Engineer: The target is ATP phosphoribosyltransferase from Acidobacteriota: MVTLALPKGRLFEPVTALLEQGGFSVAAALRSNPRRLVLEDGELRVVVVKDADVPAYVSQGVADGGFVGLDHILEAGADLLRLRRFSFGQCRMCLLARGDRPVPSMTKPFRLATKYPRLAQKLLRQRGLWAEVVPLAGSVELAATLDLAPLVLDLVETGTTLRENGLMIVETWLSVAPYFVANRGSWATGFEALRAVLHRLGGGHEELSDH

The starting design is a 94-residue minibinder: SLLDEESIDELIELVEKSDYSPKTKEAVKKILKSGPFKKAFKKIAKAVKGKKTVKGKRLAAAKILMEFALEYGYDELLPAIGDAVNKLIKKKSQ

Co-folded model of the target and the binder:
């Protein structure tokens, strides 16, 4: 029995489709039971968790593997294997501002609101920038429009929601891709079932990182 | 011995026949020809020698390959390298 951590958010549908394409019966069970957080069907147990929590579930061994974006991997700093990069669900980690104003100066300390405070600190250091990071659990769009912070760091896929809320992209700081991640212990012990799962997910979706 | 340096040429052939992307195959083949991999492969050969079953041999190899991949930043290529090694172990055990 292989346990996988599935993300609730933007990756839920494409990951469910990937499982269906791999012939896993749990995919149909997920679609028929959208409110269930734990499902077991055939060879898989699936735990549906917040995207931000997937790295912890995998690194702590509650799940043998999981699906999660690079944003959450880097934010958590979790000890895990990144075994497969996917071509679906690509997005960008962008610096955002209100479009109805001049872009705030970054030559002096500023406030930066984000759901990714640890990643933001890393990216600020890399760029030689000084900011007070204001951590948020949710709606970063609201933080910008109500002036909690002049600048926001968040994911952008298409920009539609961004433009609808009067926001503009100032800079793109990171390309974000989804990964299959694995617990080191589960992989190192020759966990053949986990490896078989990864192989069934391999058709046509493999993309090597450019690091 | 079941595994030797000539077995690395067999690994390269197994990678070439795989379903991985051309970019992945190219990257893996470069690694398989590298000095660090040759050193890791000698450790694998020694570790599998004392195992009686294909499963035991594959487990021993998997631990060494994971440590190698993490040391050199090759964890994205670990599935492809591991698949080739697992196939070679099965082939050599028949």
């Amino acid at each position: 029995m292989v346990t996988l951590a599935l993300p609730k958010g933007r990756l839920f549908e494409p990951v469910t489709a990937l499982l269906e394409q791999g012939g896993f019966s749990v995919a149909a069970a997920l679609r028929s039971n959208p409110r269930r957080l734990v499902l077991e069907d055939g060879e898989l147990r699936v735990v549906v968790v917040k995207d931000a929590d997937v790295p912890a579930y995998v690194s702590q061994g509650v799940a043998d593997g999981g699906f999660v974006g690079l944003d959450h991997i880097l934010e958590a700093g979790a000890d895990l294997l990144r075994l497969r990069r996917f071509s679906f669900g690509q997005c960008r980690m962008c610096l955002l501002a209100r479009g109805d104003r001049p872009v705030p100066s970054m030559t002096k300390p500023f406030r930066l609101a984000t759901k990714y405070p640890r990643l933001a600190q890393k990216l600020l250091r890399q760029r030689g920038l000084w900011a007070e990071v204001v951590p948020l659990a949710g709606s970063v769009e609201l933080a910008a429009t109500l002036d909690l912070a002049p600048l926001v760091l968040d994911l952008v896929e298409t920009g539609t929601t961004l433009r609808e809320n009067g926001l503009m992209i100032v800079e793109t700081w990171l390309s974000v891709a989804p990964y299959f991640v694995a617990n080191r212990g589960s992989w190192a012990t020759g966990f053949e079932a986990l490896r078989a799962v990864l192989h069934r997910l391999g058709g046509g979706h493999e993309e090597l990182s450019d690091h | 011995s079941l595994l030797d340096e000539e077995s690395i040429d067999e690994l390269i052939e197994l990678v070439e026949k795989s379903d991985y992307s051309p970019k992945t195959k190219e990257a893996v083949k470069k690694i398989l020809k590298s000095g660090p991999f040759k050193k890791a492969f000698k450790k694998i050969a020694k570790a599998v020698k004392g195992k009686k079953t294909v499963k035991g041999k594959r487990l021993a190899a998997a631990k060494i390959l994971m440590e190698f991949a993490l040391e050199y930043g090759y964890d994205e290529l670990l599935p492809a390298i591991g698949d080739a090694v697992n196939k070679l172990i099965k082939k050599k055990s028949q």

How does it sit?

Analyst: Every structure and change in binding here is computed, not measured. The binder's helices 4 and 5 lay Met66, Leu70, Leu78 and Pro79 across a hydrophobic patch around target Leu81, Leu83 and Trp187. Helix 2 meets the target's C-terminal loop.

Engineer: In helix 2, Thr24 hydrogen-bonds to target Glu206. Any binding benefit from T24K?

Analyst: Yes, a predicted benefit, making this the running best. Lysine forms a salt bridge with Glu206 and rests against target Leu208, so its charge and length probably both suit this loop.

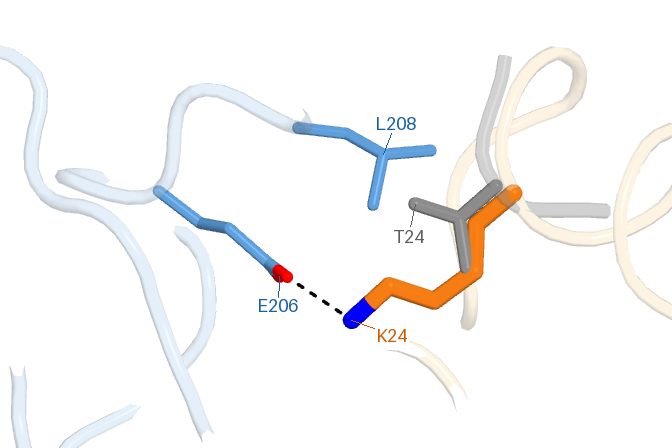
T24K beside target Glu206 and Leu208, with the old side chain gray, the new one orange and target residues blue. Each close-up shows one of several predicted models, with close polar atoms joined by dashes; some don't hold up in repeat predictions, and the text doesn't count them.

Engineer: Leu78 in helix 5 nestles among target Leu81, Leu83 and Trp187. I'm worried L78I might wreck binding. Should I be?

Analyst: Yes, binding is predicted to worsen sharply, so leucine stays. The variant cannot be placed reliably on the target. Isoleucine branches nearer the backbone and may fit this patch poorly.

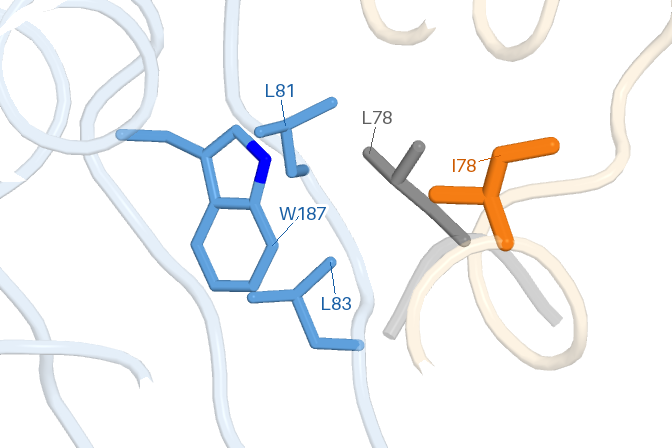
L78I overlaid on the earlier pose, with target Leu81, Leu83 and Trp187.

Engineer: Asp75 in helix 5 touches target Arg82 and hydrogen-bonds to its backbone. Does D75E bind more tightly than the running best?

Analyst: Yes, more tightly in the prediction, and the swap is kept. Glutamate retains that bond and reaches target Leu81, although binder Glu76 loses its backbone bond to Arg82. The extra length probably improves packing.

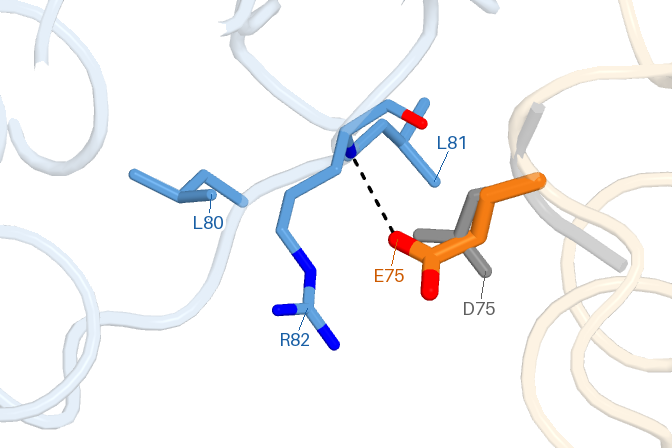
D75E with target Leu80, Leu81 and Arg82.

Engineer: With that glutamate meeting target Leu81 and Arg82, would E75I be a gain or a loss?

Analyst: A large predicted loss, so Glu75 remains. The binder sits differently, with Ile75 against target Val38 and its backbone bonded to target Tyr57. The side-chain hydrogen bond, which isoleucine cannot make, may help hold the original pose.

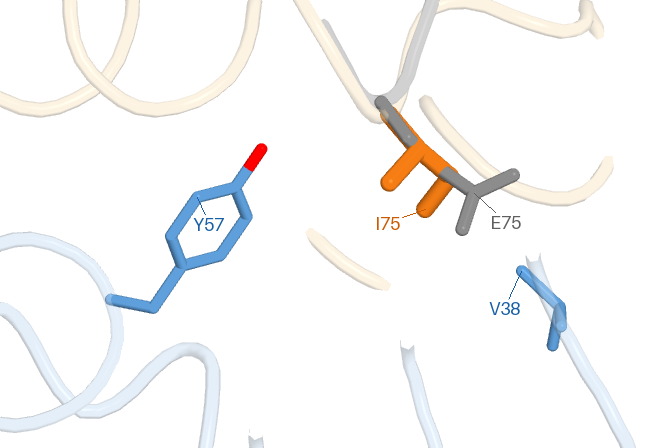
E75I with target Val38 and Tyr57, the old binder overlaid on the variant's pose.

Engineer: Gly82 in helix 5 grazes target Phe191. How does G82T stack up against the running best?

Analyst: Ahead on predicted binding, and it carries forward. Threonine only brushes target Trp187, so contacts explain little. Replacing flexible glycine may steady the helix.

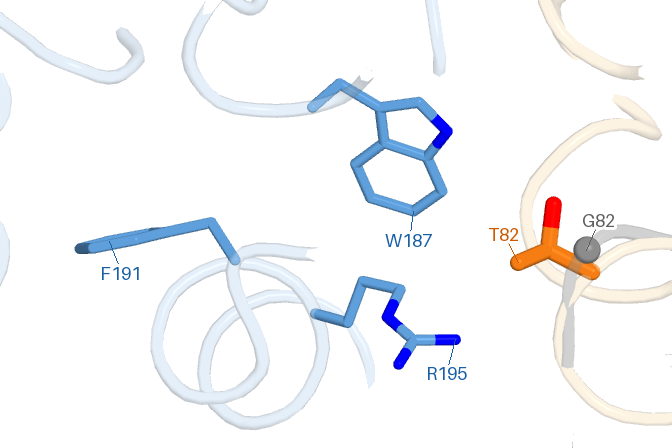
G82T with target Trp187, Phe191 and Arg195.

Engineer: In helix 4, Arg58 skims target Glu192, while Leu70 lies against target Leu81 and Arg184. Any benefit from R58Y with L70Q?

Analyst: None. The pair is a serious predicted liability and is dropped. Tyr58 still skims Glu192. Gln70 keeps Leu81 and hydrogen-bonds to Arg184 and the target's Leu80 backbone, but binder Lys23 and Tyr74 let go of target Leu208 and His211, respectively. The new bonds may not repay that lost packing, though neither swap can be blamed alone.

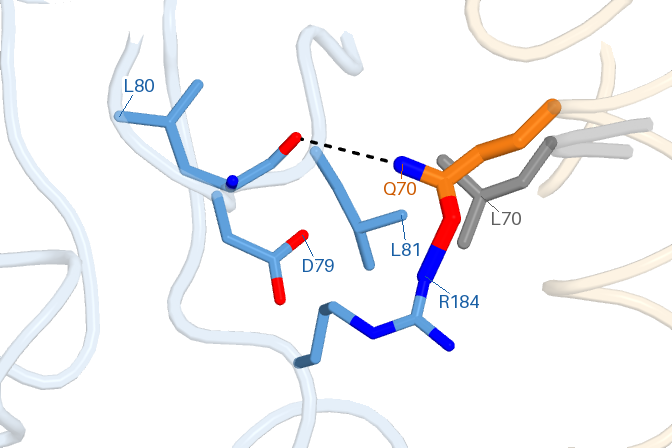
L70Q with target Asp79, Leu80, Leu81 and Arg184.

Engineer: Binder loop residue Tyr20 has no lasting target contact. Lys23 in helix 2 touches target Leu208, bonds to its backbone and pairs with target Asp210. Should I worry about Y20D with K23Q?

Analyst: No, predicted binding is about unchanged, and the running best stands. Asp20 remains unengaged. Gln23 keeps only the Leu208 packing, and binder Tyr74 leaves target His211. Lysine's polar contacts may be dispensable, unless Asp20 compensates.

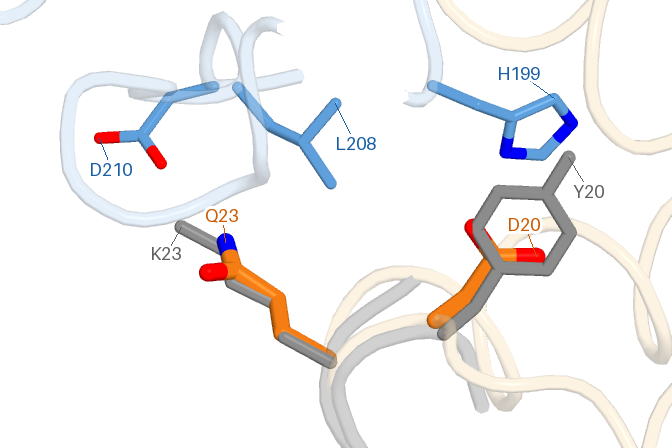
K23Q and Y20D with target His199, Leu208 and Asp210.

Engineer: Binder Leu70 covers target Leu81 and Arg184, while Glu76 in helix 5 bonds to target Ser209 and touches target His211. Does L70S with E76Y bind more tightly?

Analyst: No, far less tightly as modelled, so both are discarded. Ser70 just hydrogen-bonds to Arg184, and Tyr76 leans on target Leu208. Binder Glu75 gains a salt bridge to Arg184, but helix 2 loses contacts with Leu208. Lost leucine packing or lost Ser209 bonds could each be responsible.

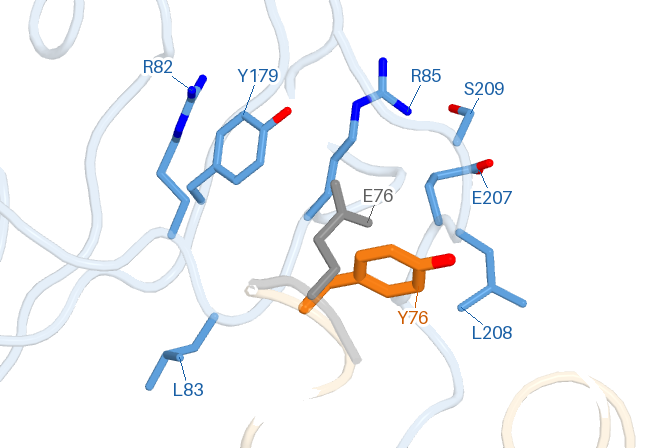
E76Y with target residues including Tyr179, Leu208 and Ser209.

Engineer: Met66 in helix 4 presses on target Leu81 and Arg184, and binder Tyr20 has no steady partner. How does Y20F with M66V compare with the running best?

Analyst: Behind it on predicted binding, so neither is kept. Phe20 stays unengaged, and Val66 keeps methionine's partners. Contacts appear at target Ala188 and Arg82, while some at target Leu208 and His211 disappear. The shorter valine may shift the binder, but this round doesn't isolate it.

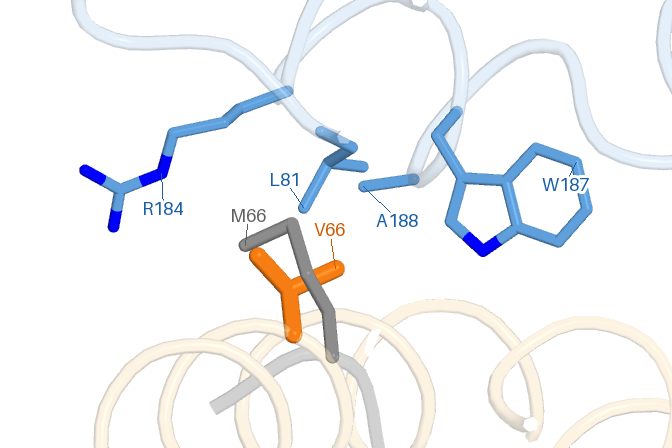
M66V with target Leu81, Arg184, Trp187 and Ala188.

Engineer: Lys63 in helix 4 makes no persistent target contact. Is K63I a gain or a loss?

Analyst: A large computed loss, and lysine stays. The pose changes, with Ile63 against target Ala56, Tyr57 and Gln60. An exposed hydrophobic side chain may encourage a competing placement.

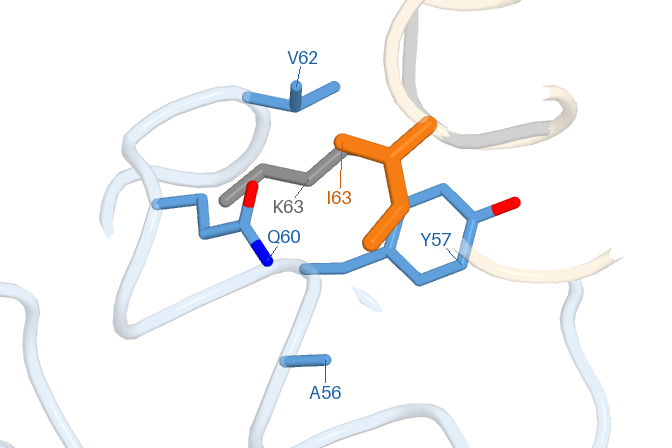
K63I with target Ala56, Tyr57, Gln60 and Val62, the old binder overlaid on the variant's pose.

Engineer: Asn86 in helix 5 just reaches target Glu192. Any benefit from N86E?

Analyst: No predicted benefit or harm, so it isn't adopted. Glutamate touches target Phe191 and forms a salt bridge with target Arg195. That arginine now also lies near binder Arg58, and their repulsion may cancel the gain.

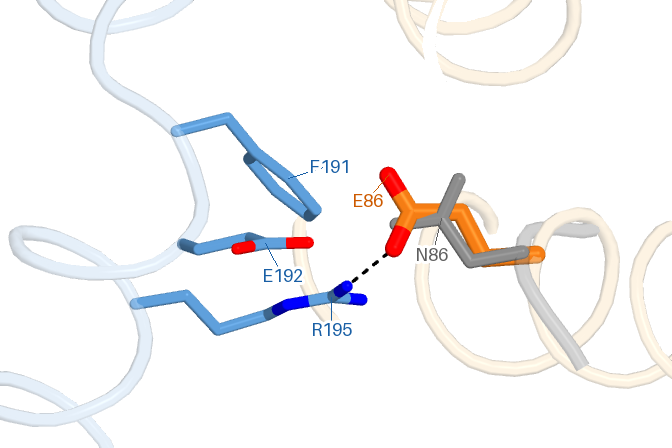
N86E with target Phe191, Glu192 and Arg195.

Engineer: Ile31 in helix 2 has no regular target contact, and Ala62 in helix 4 grazes target Ala188. Might I31V with A62R wreck binding?

Analyst: No, they are expected to enhance it, and both join the running best. Val31 remains unengaged, while Arg62 hydrogen-bonds to the backbone of target Trp187 and Ala188 and lies along target Phe191. Binder Glu75 also gains a salt bridge with target Arg82. Arginine's reach is a plausible explanation, but the swaps aren't tested separately.

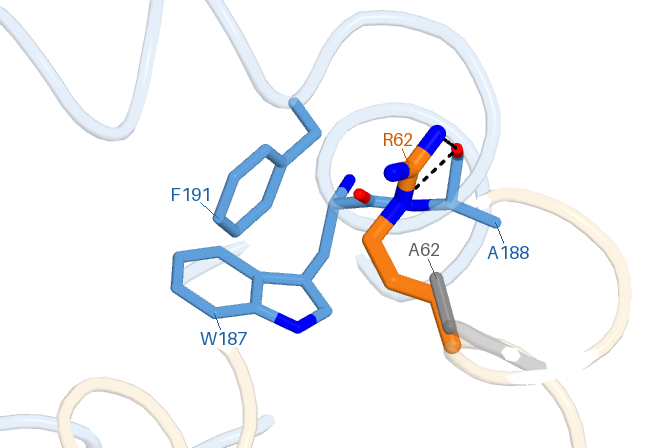
A62R with target Trp187, Ala188 and Phe191.

Engineer: Asp83 in helix 5 forms a salt bridge with target Arg195. Does D83E bind more tightly?

Analyst: No, far less tightly by prediction, so aspartate stays. No dependable pose emerges. Since the charge is unchanged, the bridge may need the shorter side chain.

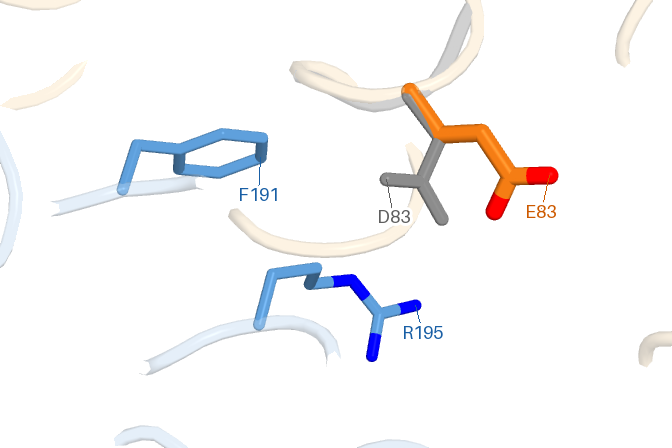
D83E overlaid on the earlier pose, with target Phe191 and Arg195.

Engineer: Binder Thr82 now rests on target Phe191. Would T82I be a gain or a loss?

Analyst: A large predicted loss, so threonine remains. Isoleucine contacts both Phe191 and target Trp187. Despite some gains elsewhere, binder Arg62 loses its Trp187 bond and binder Met66 leaves target Leu81 and Arg184. The added bulk may displace helix 4.

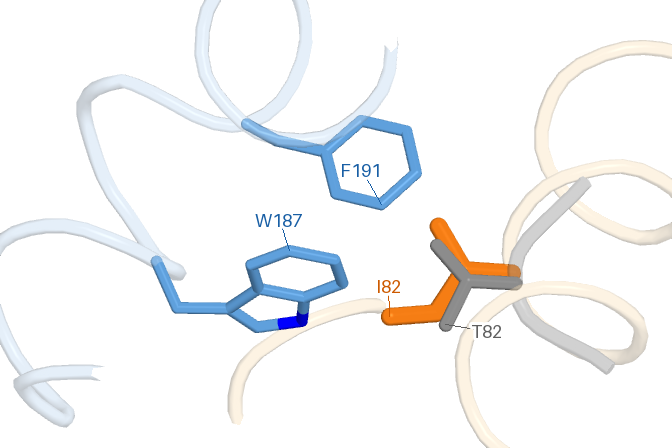
T82I with target Trp187 and Phe191.

Engineer: Tyr72 in helix 4 lacks a steady target contact, and binder Asn86 now brushes target Phe191. How does Y72L with N86H stack up?

Analyst: Ahead on predicted binding, and both are kept. Leu72 has no steady partner either, His86 settles against Phe191, and binder Glu67 gains a salt bridge with target Arg184. Ring packing may help, but Glu86 also reached Phe191 without benefit, and Leu72 could act indirectly.

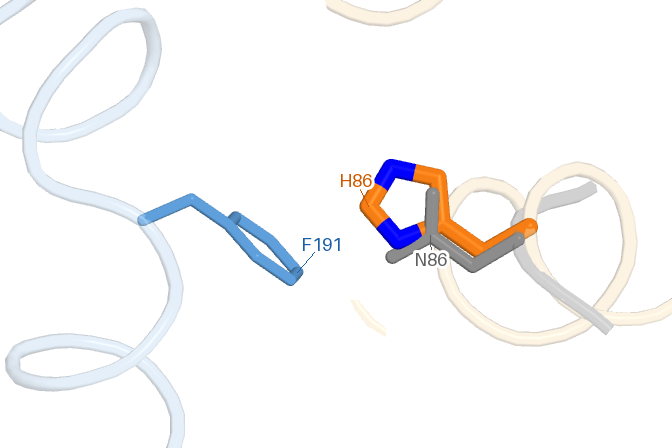
N86H with target Phe191.

Engineer: Which design is best overall?

Analyst: The one carrying T24K, I31V, A62R, Y72L, D75E, G82T and N86H. Its interface is confidently modelled, and its predicted binding is far better than the starting design's: SLLDEESIDELIELVEKSDYSPKKKEAVKKVLKSGPFKKAFKKIAKAVKGKKTVKGKRLAARKILMEFALELGYEELLPAITDAVHKLIKKKSQ

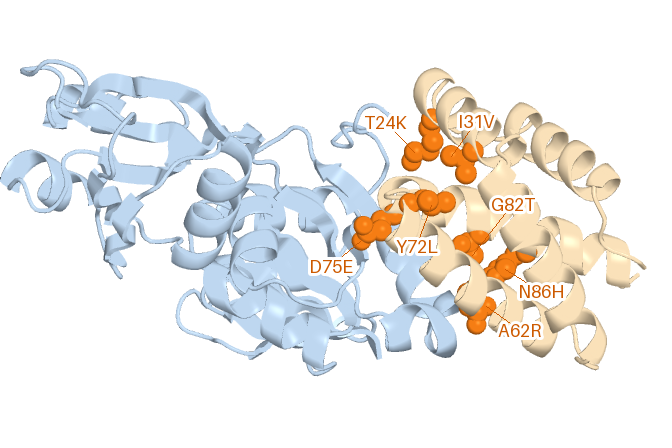
The final complex, with the target pale blue, the binder pale orange and side chains that differ from the start as orange spheres.

Engineer: What does this target want from a binder?

Analyst: The predictions favor a closely fitted hydrophobic centre, with binder Met66, Leu70, Leu78 and Pro79 covering target Leu81, Leu83 and Trp187. Around it, they favor polar side chains of suitable reach: Lys24 for target Glu206, Glu75 for target Arg82, Asp83 for target Arg195, and probably Glu76 for target Ser209. Near target Phe191, they prefer modestly sized Thr82, with Arg62 and His86 supported only by paired swaps.

They disfavor isoleucine at binder positions 63, 75, 78 and 82, and, less certainly, a polar residue at 70 or valine at 66. Even conservative swaps depend on their setting: lengthening aspartate to glutamate improves predicted binding at 75 and sharply weakens it at 83.